User: A phenylalanine sits among charged helical residues at this site on bacterial transcription elongation factor GreA. What does a minibinder need there?

Target: MFDFEPDRIYLTESGYRQLEAELKRLQTVERARIAEEFRVYKEHGEFSSEDTELESLKSELAFVEARILELRNVLQNAIIVREADIPTDRVGIGSVVTIEEVDTGARKQFRIVGAMEADPEQQKLSYQAPVARALLGHREGEEVEVTLPKGTVHYRIVKIEK

Starting binder: MIIIIKYKALDVIKIIKQKFEDRSFDDSDDSSAKLYKEFLKLVREYKKIDKEYKEINPIDRKPKKKILKKIKKLLKKLKIFLKILIKNL

Expert: Every structure and outcome here is computed, with no measured affinity behind it. The binder's first helix sets Ile3, Ile4 and Tyr7 against that phenylalanine, target Phe63. Its second helix covers target Pro120, and the loop between them reaches target Lys108 and Lys150. Each trial is compared with the baseline, the best design so far.

User: Does D22E, Y36V, K54V bind more tightly or more loosely than the start?

Expert: Far more loosely, by prediction, with no reliable pose. In the second helix, Tyr36 rests on target Pro120 and Lys54 on target Arg25; valines may be too short for either. Binder Asp22 only grazes the target.

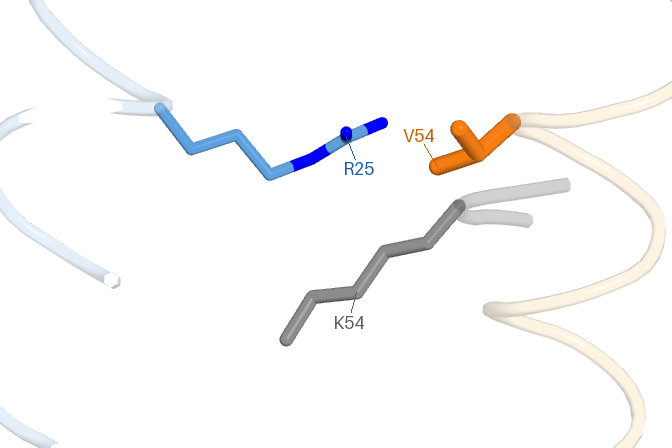
K54V overlaid on the earlier pose near Arg25, with the old side chain gray, the new orange and target residues blue. These views use one predicted model apiece and draw its polar contacts as dashes; the discussion ignores those that don't recur across predictions.

User: Would D50Q with K54E compromise the hold?

Expert: Yes, the predicted hold weakens. Binder Asp50 has no steady partner, and Gln50 and Glu54 merely brush target Arg25. Losing Lys54's packing may outweigh any charge attraction.

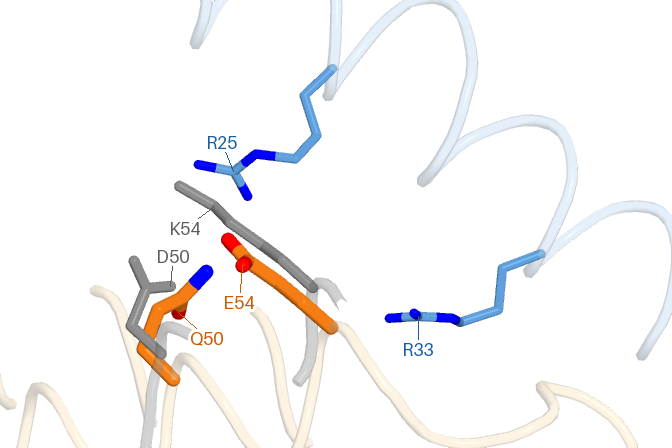
K54E and D50Q with target Arg25 and Arg33.

User: Does I2N with P58E outperform the baseline?

Expert: No, it is predicted to underperform badly, without a dependable pose. Binder Ile2 only skims target Glu60, while Pro58 lies against target Arg33. Proline's rigidity may shape its loop.

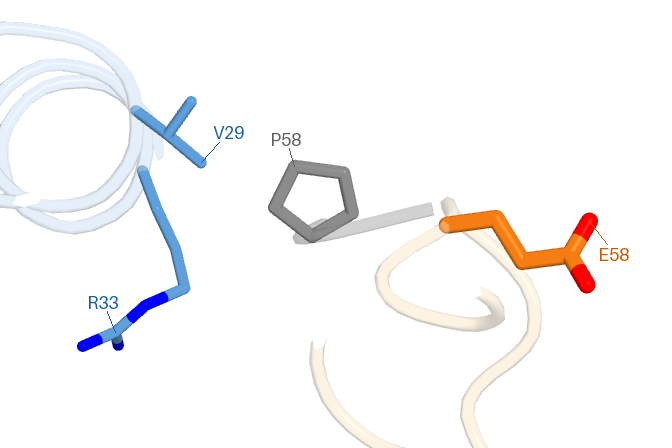
P58E overlaid on the earlier pose, near target Val29 and Arg33.

User: Would ordering E21Y, F25D, K54Y give me a better binder?

Expert: No, a much worse one is expected, and its placement is uncertain. Binder Glu21 and Phe25 both lean on target Leu125, which probably suits aspartate poorly, though the Lys54 contact with target Arg25 is also at stake.

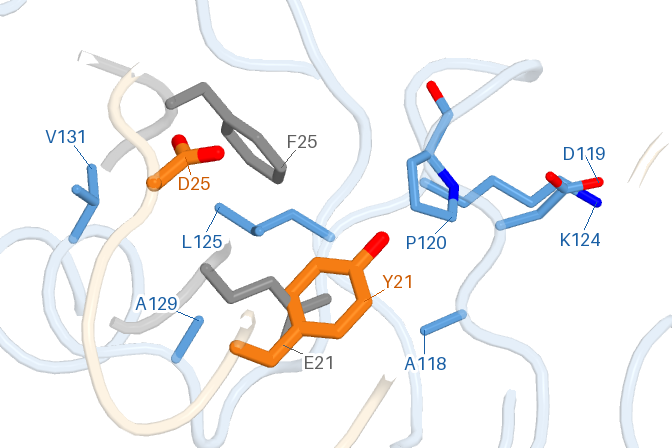
E21Y and F25D with target Leu125, Ala129 and Val131.

User: Tighter or looser after Y7E, D26Q, K47R?

Expert: Much looser in the prediction, with no trustworthy pose. Binder Tyr7 hydrogen-bonds to target Glu22, which glutamate could repel. The other mutations alter salt-bridge partners of target Lys150, Asp119 and Glu121.

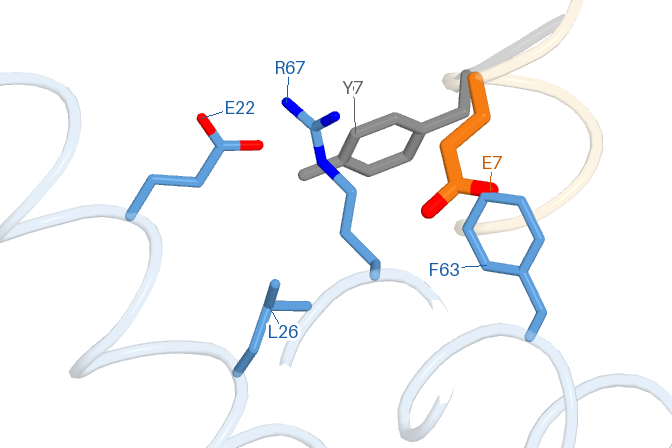
Y7E overlaid on the earlier pose, near target Glu22, Phe63 and Arg67.

User: Does I3V with E21V bind more tightly or more loosely?

Expert: Far more loosely, as modelled, and no pose is convincing. Binder Ile3 nestles against target Glu30, Glu60, Phe63 and Val64, and Glu21 against target Leu125 and Ala129. Valines may fall short at both ends of this helix.

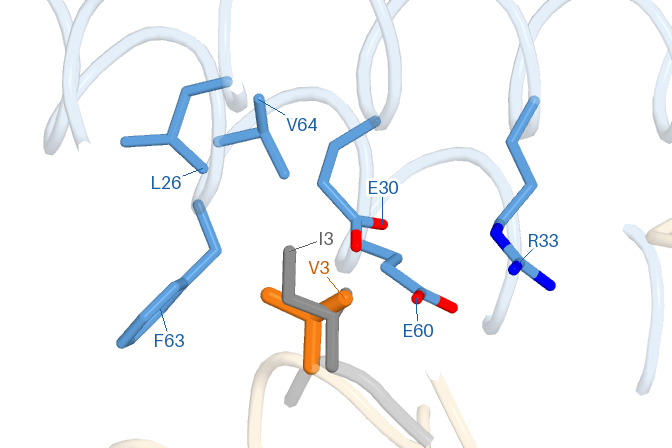
I3V with target Glu30, Glu60, Phe63 and Val64.

User: Would D26Y with F39I compromise the hold?

Expert: Yes, a weaker hold is predicted. The binder's loop loses its salt bridge to target Lys150, and Tyr26 finds no steady substitute. Ile39 scarcely reaches target Pro120, which the phenylalanine ring covers.

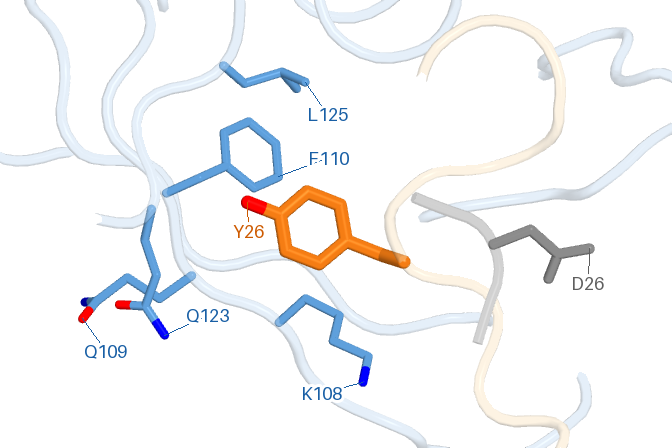
D26Y near target Lys108, Phe110 and Leu125, with the old binder overlaid on the new pose.

User: Does Y7I with D26N outperform the baseline?

Expert: No, computed binding falls sharply, leaving no reliable pose. Isoleucine lacks the hydroxyl that bonds to target Glu22, and asparagine the charge that pairs with target Lys150. Either could matter.

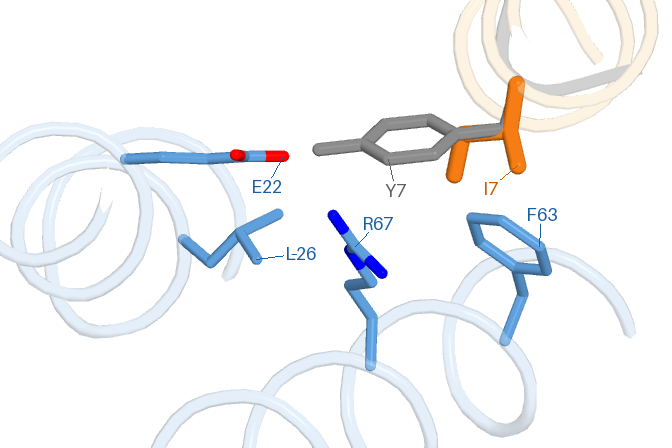
Y7I overlaid on the earlier pose, near target Glu22, Phe63 and Arg67.

User: Would Y7Q with D27F give me a better binder?

Expert: No, a far worse one, by prediction. Gln7 keeps target Phe63 but loses target Glu22 and Arg67, and binder Ile3 leaves target Val64. Phe27 removes a like charge near target Glu101 but gains no steady contact. The thinner helical contacts may explain the drop.

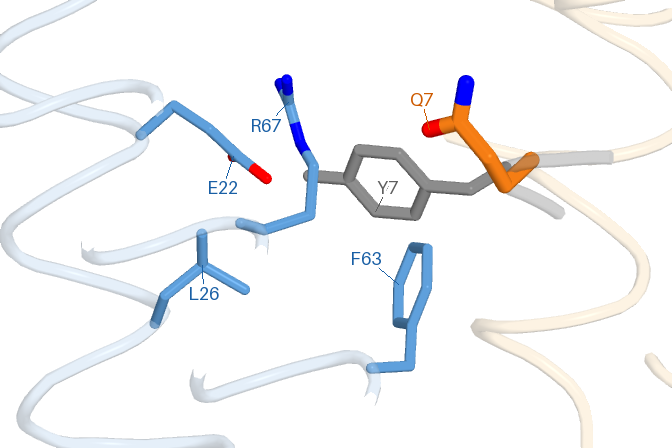
Y7Q with target Glu22, Phe63 and Arg67.

User: Tighter or looser after I59W with K64D?

Expert: Predicted far looser, with placement unresolved. Loop residue Ile59 lies against target Arg33 and Glu36, where tryptophan may be too bulky. In the third helix, Lys64 pairs with target Glu37, which aspartate could repel.

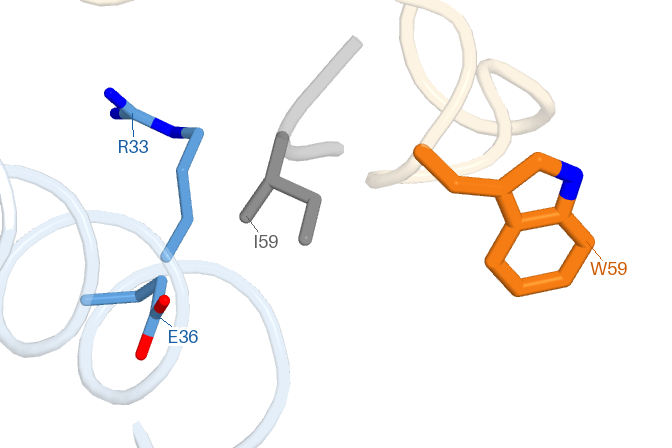
I59W overlaid on the earlier pose, near target Arg33 and Glu36.

User: Does S24G with D27F bind more tightly or more loosely?

Expert: More tightly, by prediction, so this becomes the baseline. Gly24 gives up contacts with target Leu148 and Tyr155 but keeps its backbone hydrogen bond to target Lys108. Binder Phe25 adds another, and Phe27 lies along that lysine, replacing an acid near target Glu101. Glycine's flexibility may let the ring settle, since Phe27 finds no partner in the trial with Y7Q.

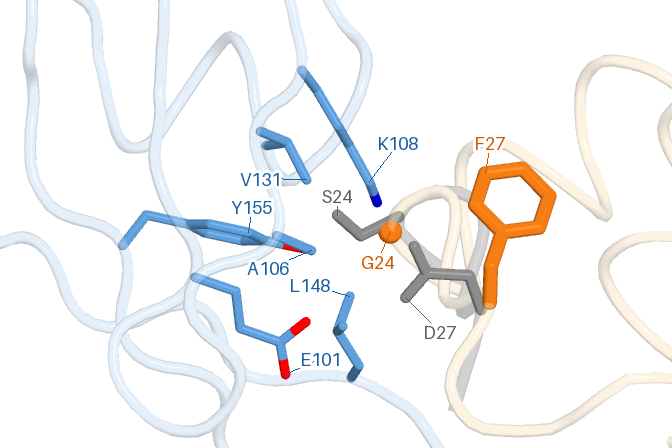
S24G and D27F with target Glu101, Lys108, Leu148 and Tyr155.

User: Would M1R with D22I compromise the hold?

Expert: Yes, the modelled hold weakens. Arg1 gains bonds to target Ser56 and Glu60, and Ile22 meets target Pro149. However, the binder loses backbone hydrogen bonds to target Glu60 and Lys108, plus Pro58's contact with target Val29, perhaps outweighing those gains.

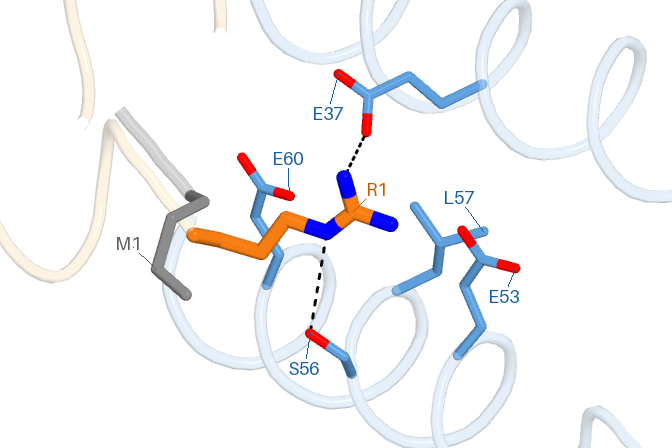
M1R with target Ser56 and Glu60.

User: Does R23N with I59T outperform the baseline?

Expert: No, predicted performance is on par, so the baseline stays. Asn23, like arginine, only grazes the surface around target Leu148. Thr59 eases off target Glu36, while binder Tyr53 gains a possibly compensating hydrogen bond to target Arg33.

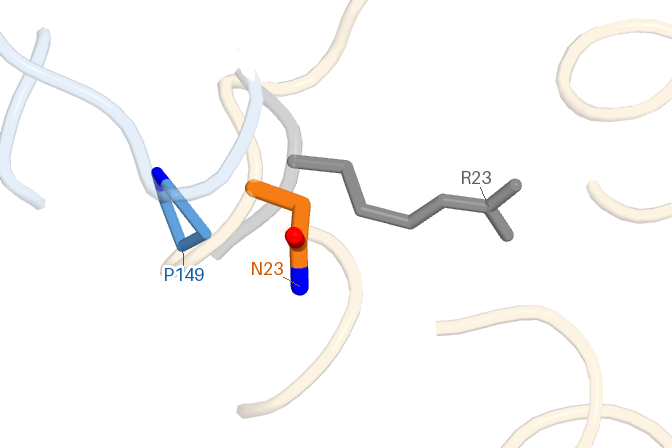
R23N with target Pro149.

User: Would ordering Y7T, K17Y, D26G give me a better binder?

Expert: No, an equivalent one is expected, and it is not kept. Thr7 retains only target Phe63, and the loop carrying Gly26 loses its backbone bonds to target Lys108. Possibly in compensation, Tyr17 bonds to the backbone of target Lys124, and Phe25 gains target Ile99, Phe110 and Val131.

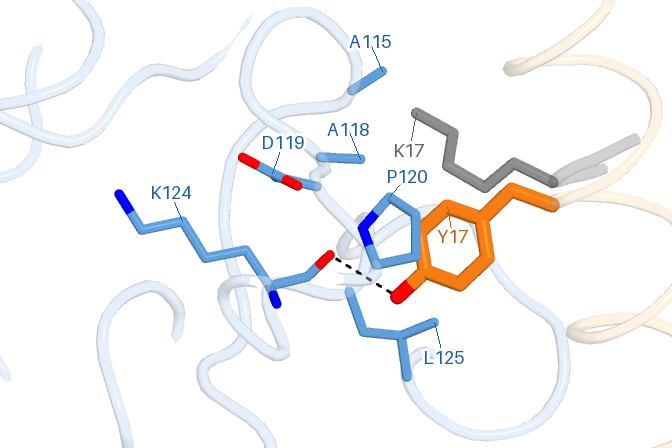
K17Y with target Ala118, Asp119, Pro120 and Lys124.

User: Tighter or looser after D11G, K17N, R23Y?

Expert: Tighter, as computed, and all three first-helix mutations join the baseline. Tyr23 rests on target Pro149, where arginine only skims nearby Leu148. Ring against proline is a plausible gain, though not isolated. Position 11 stays out of contact, Asn17 keeps target Pro120 but loses Ala118, and the loop's backbone bonds to target Lys108 disappear.

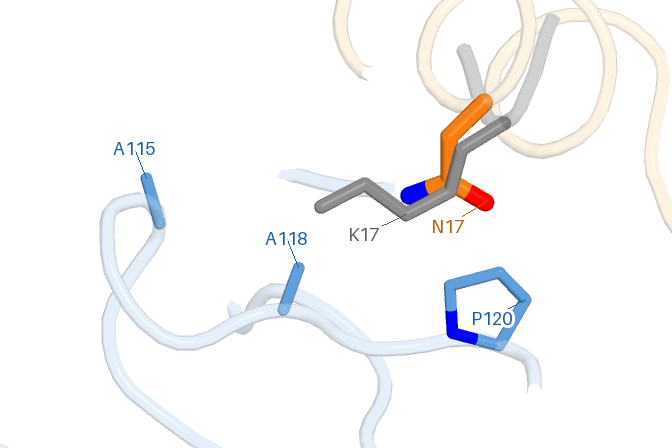
K17N with target Ala115, Ala118 and Pro120.

User: Does S32G with N88A bind more tightly or more loosely?

Expert: Neither; predicted binding is about the same, and the baseline stands. Binder Ser32 and Asn88 only brush target Lys150, so losing those contacts apparently costs little.

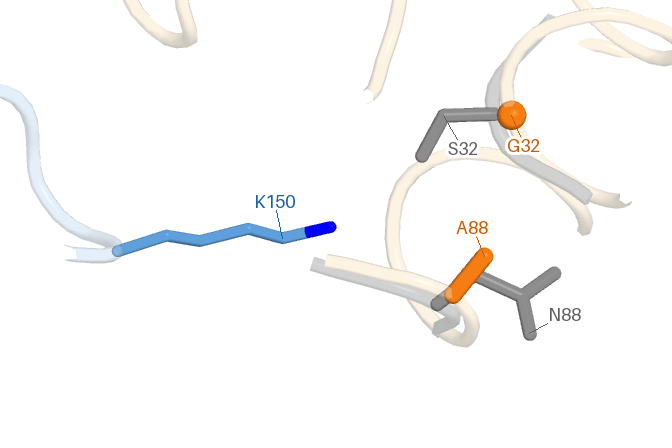
N88A and S32G with target Lys150.

User: Would I4V with L40F compromise the hold?

Expert: Yes, it is expected to loosen. Val4 keeps target Glu60 and Phe63 but no longer reaches Ser59, while Phe40 covers target Pro120 as leucine does. The shorter side chain is a plausible cause, though either mutation could contribute.

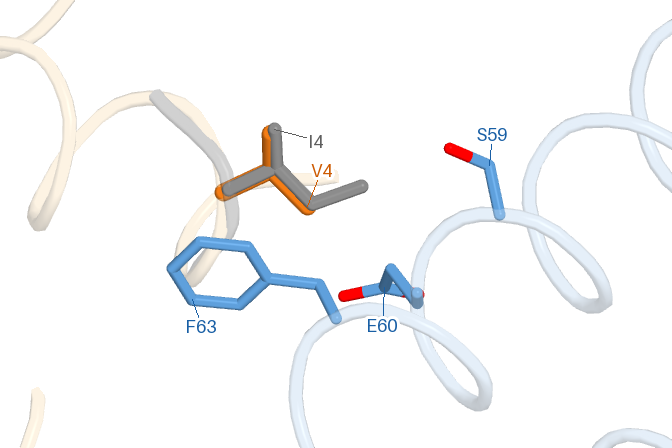
I4V with target Ser59, Glu60 and Phe63.

User: Does M1N with K54D outperform the baseline?

Expert: No, it underperforms in the prediction. Asn1 trades a backbone bond to target Glu60 for a hydrogen bond to target Ser56. Asp54 pairs with target Arg25, whereas lysine pairs with target Glu22. Other contacts appear too, so the decline has no clear explanation.

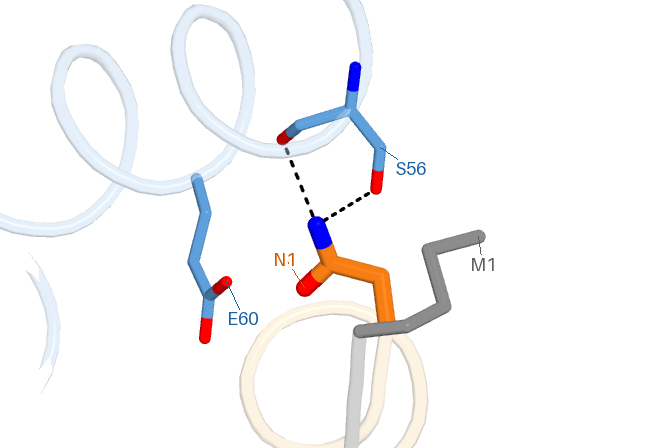
M1N with target Ser56 and Glu60.

User: Which design is best overall?

Expert: The one carrying D11G, K17N, R23Y, S24G and D27F, predicted to bind far better than the start, with a confidently modelled interface.

Final binder: MIIIIKYKALGVIKIINQKFEDYGFDFSDDSSAKLYKEFLKLVREYKKIDKEYKEINPIDRKPKKKILKKIKKLLKKLKIFLKILIKNL

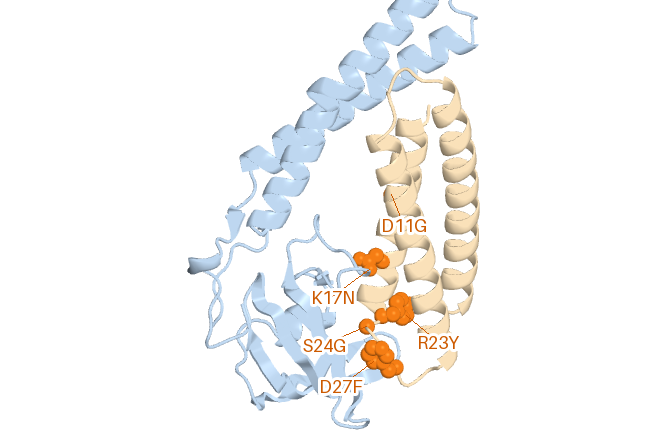
The final complex, with the target pale blue, the binder pale orange and mutated side chains as orange spheres.

User: What does this target want from a binder?

Expert: The predictions favor isoleucines at binder positions 3 and 4 against target Phe63, with Tyr7 reaching target Glu22, although threonine is tolerated in one combination. They favor aromatic and aliphatic cover of target Pro120 by Tyr36, Phe39 and Leu40, and Glu21 and Phe25 against target Leu125. Binder Lys47, Lys54 and Lys64 supply positive partners for the target's acids. The gains come with Tyr23 on target Pro149, and flexible Gly24 alongside Phe27 on target Lys108.

They disfavor shortening the packed side chains, placing acids at binder positions 7, 25, 54, 58 or 64, and replacing Met1. Because every trial combines mutations, each of these preferences remains an inference.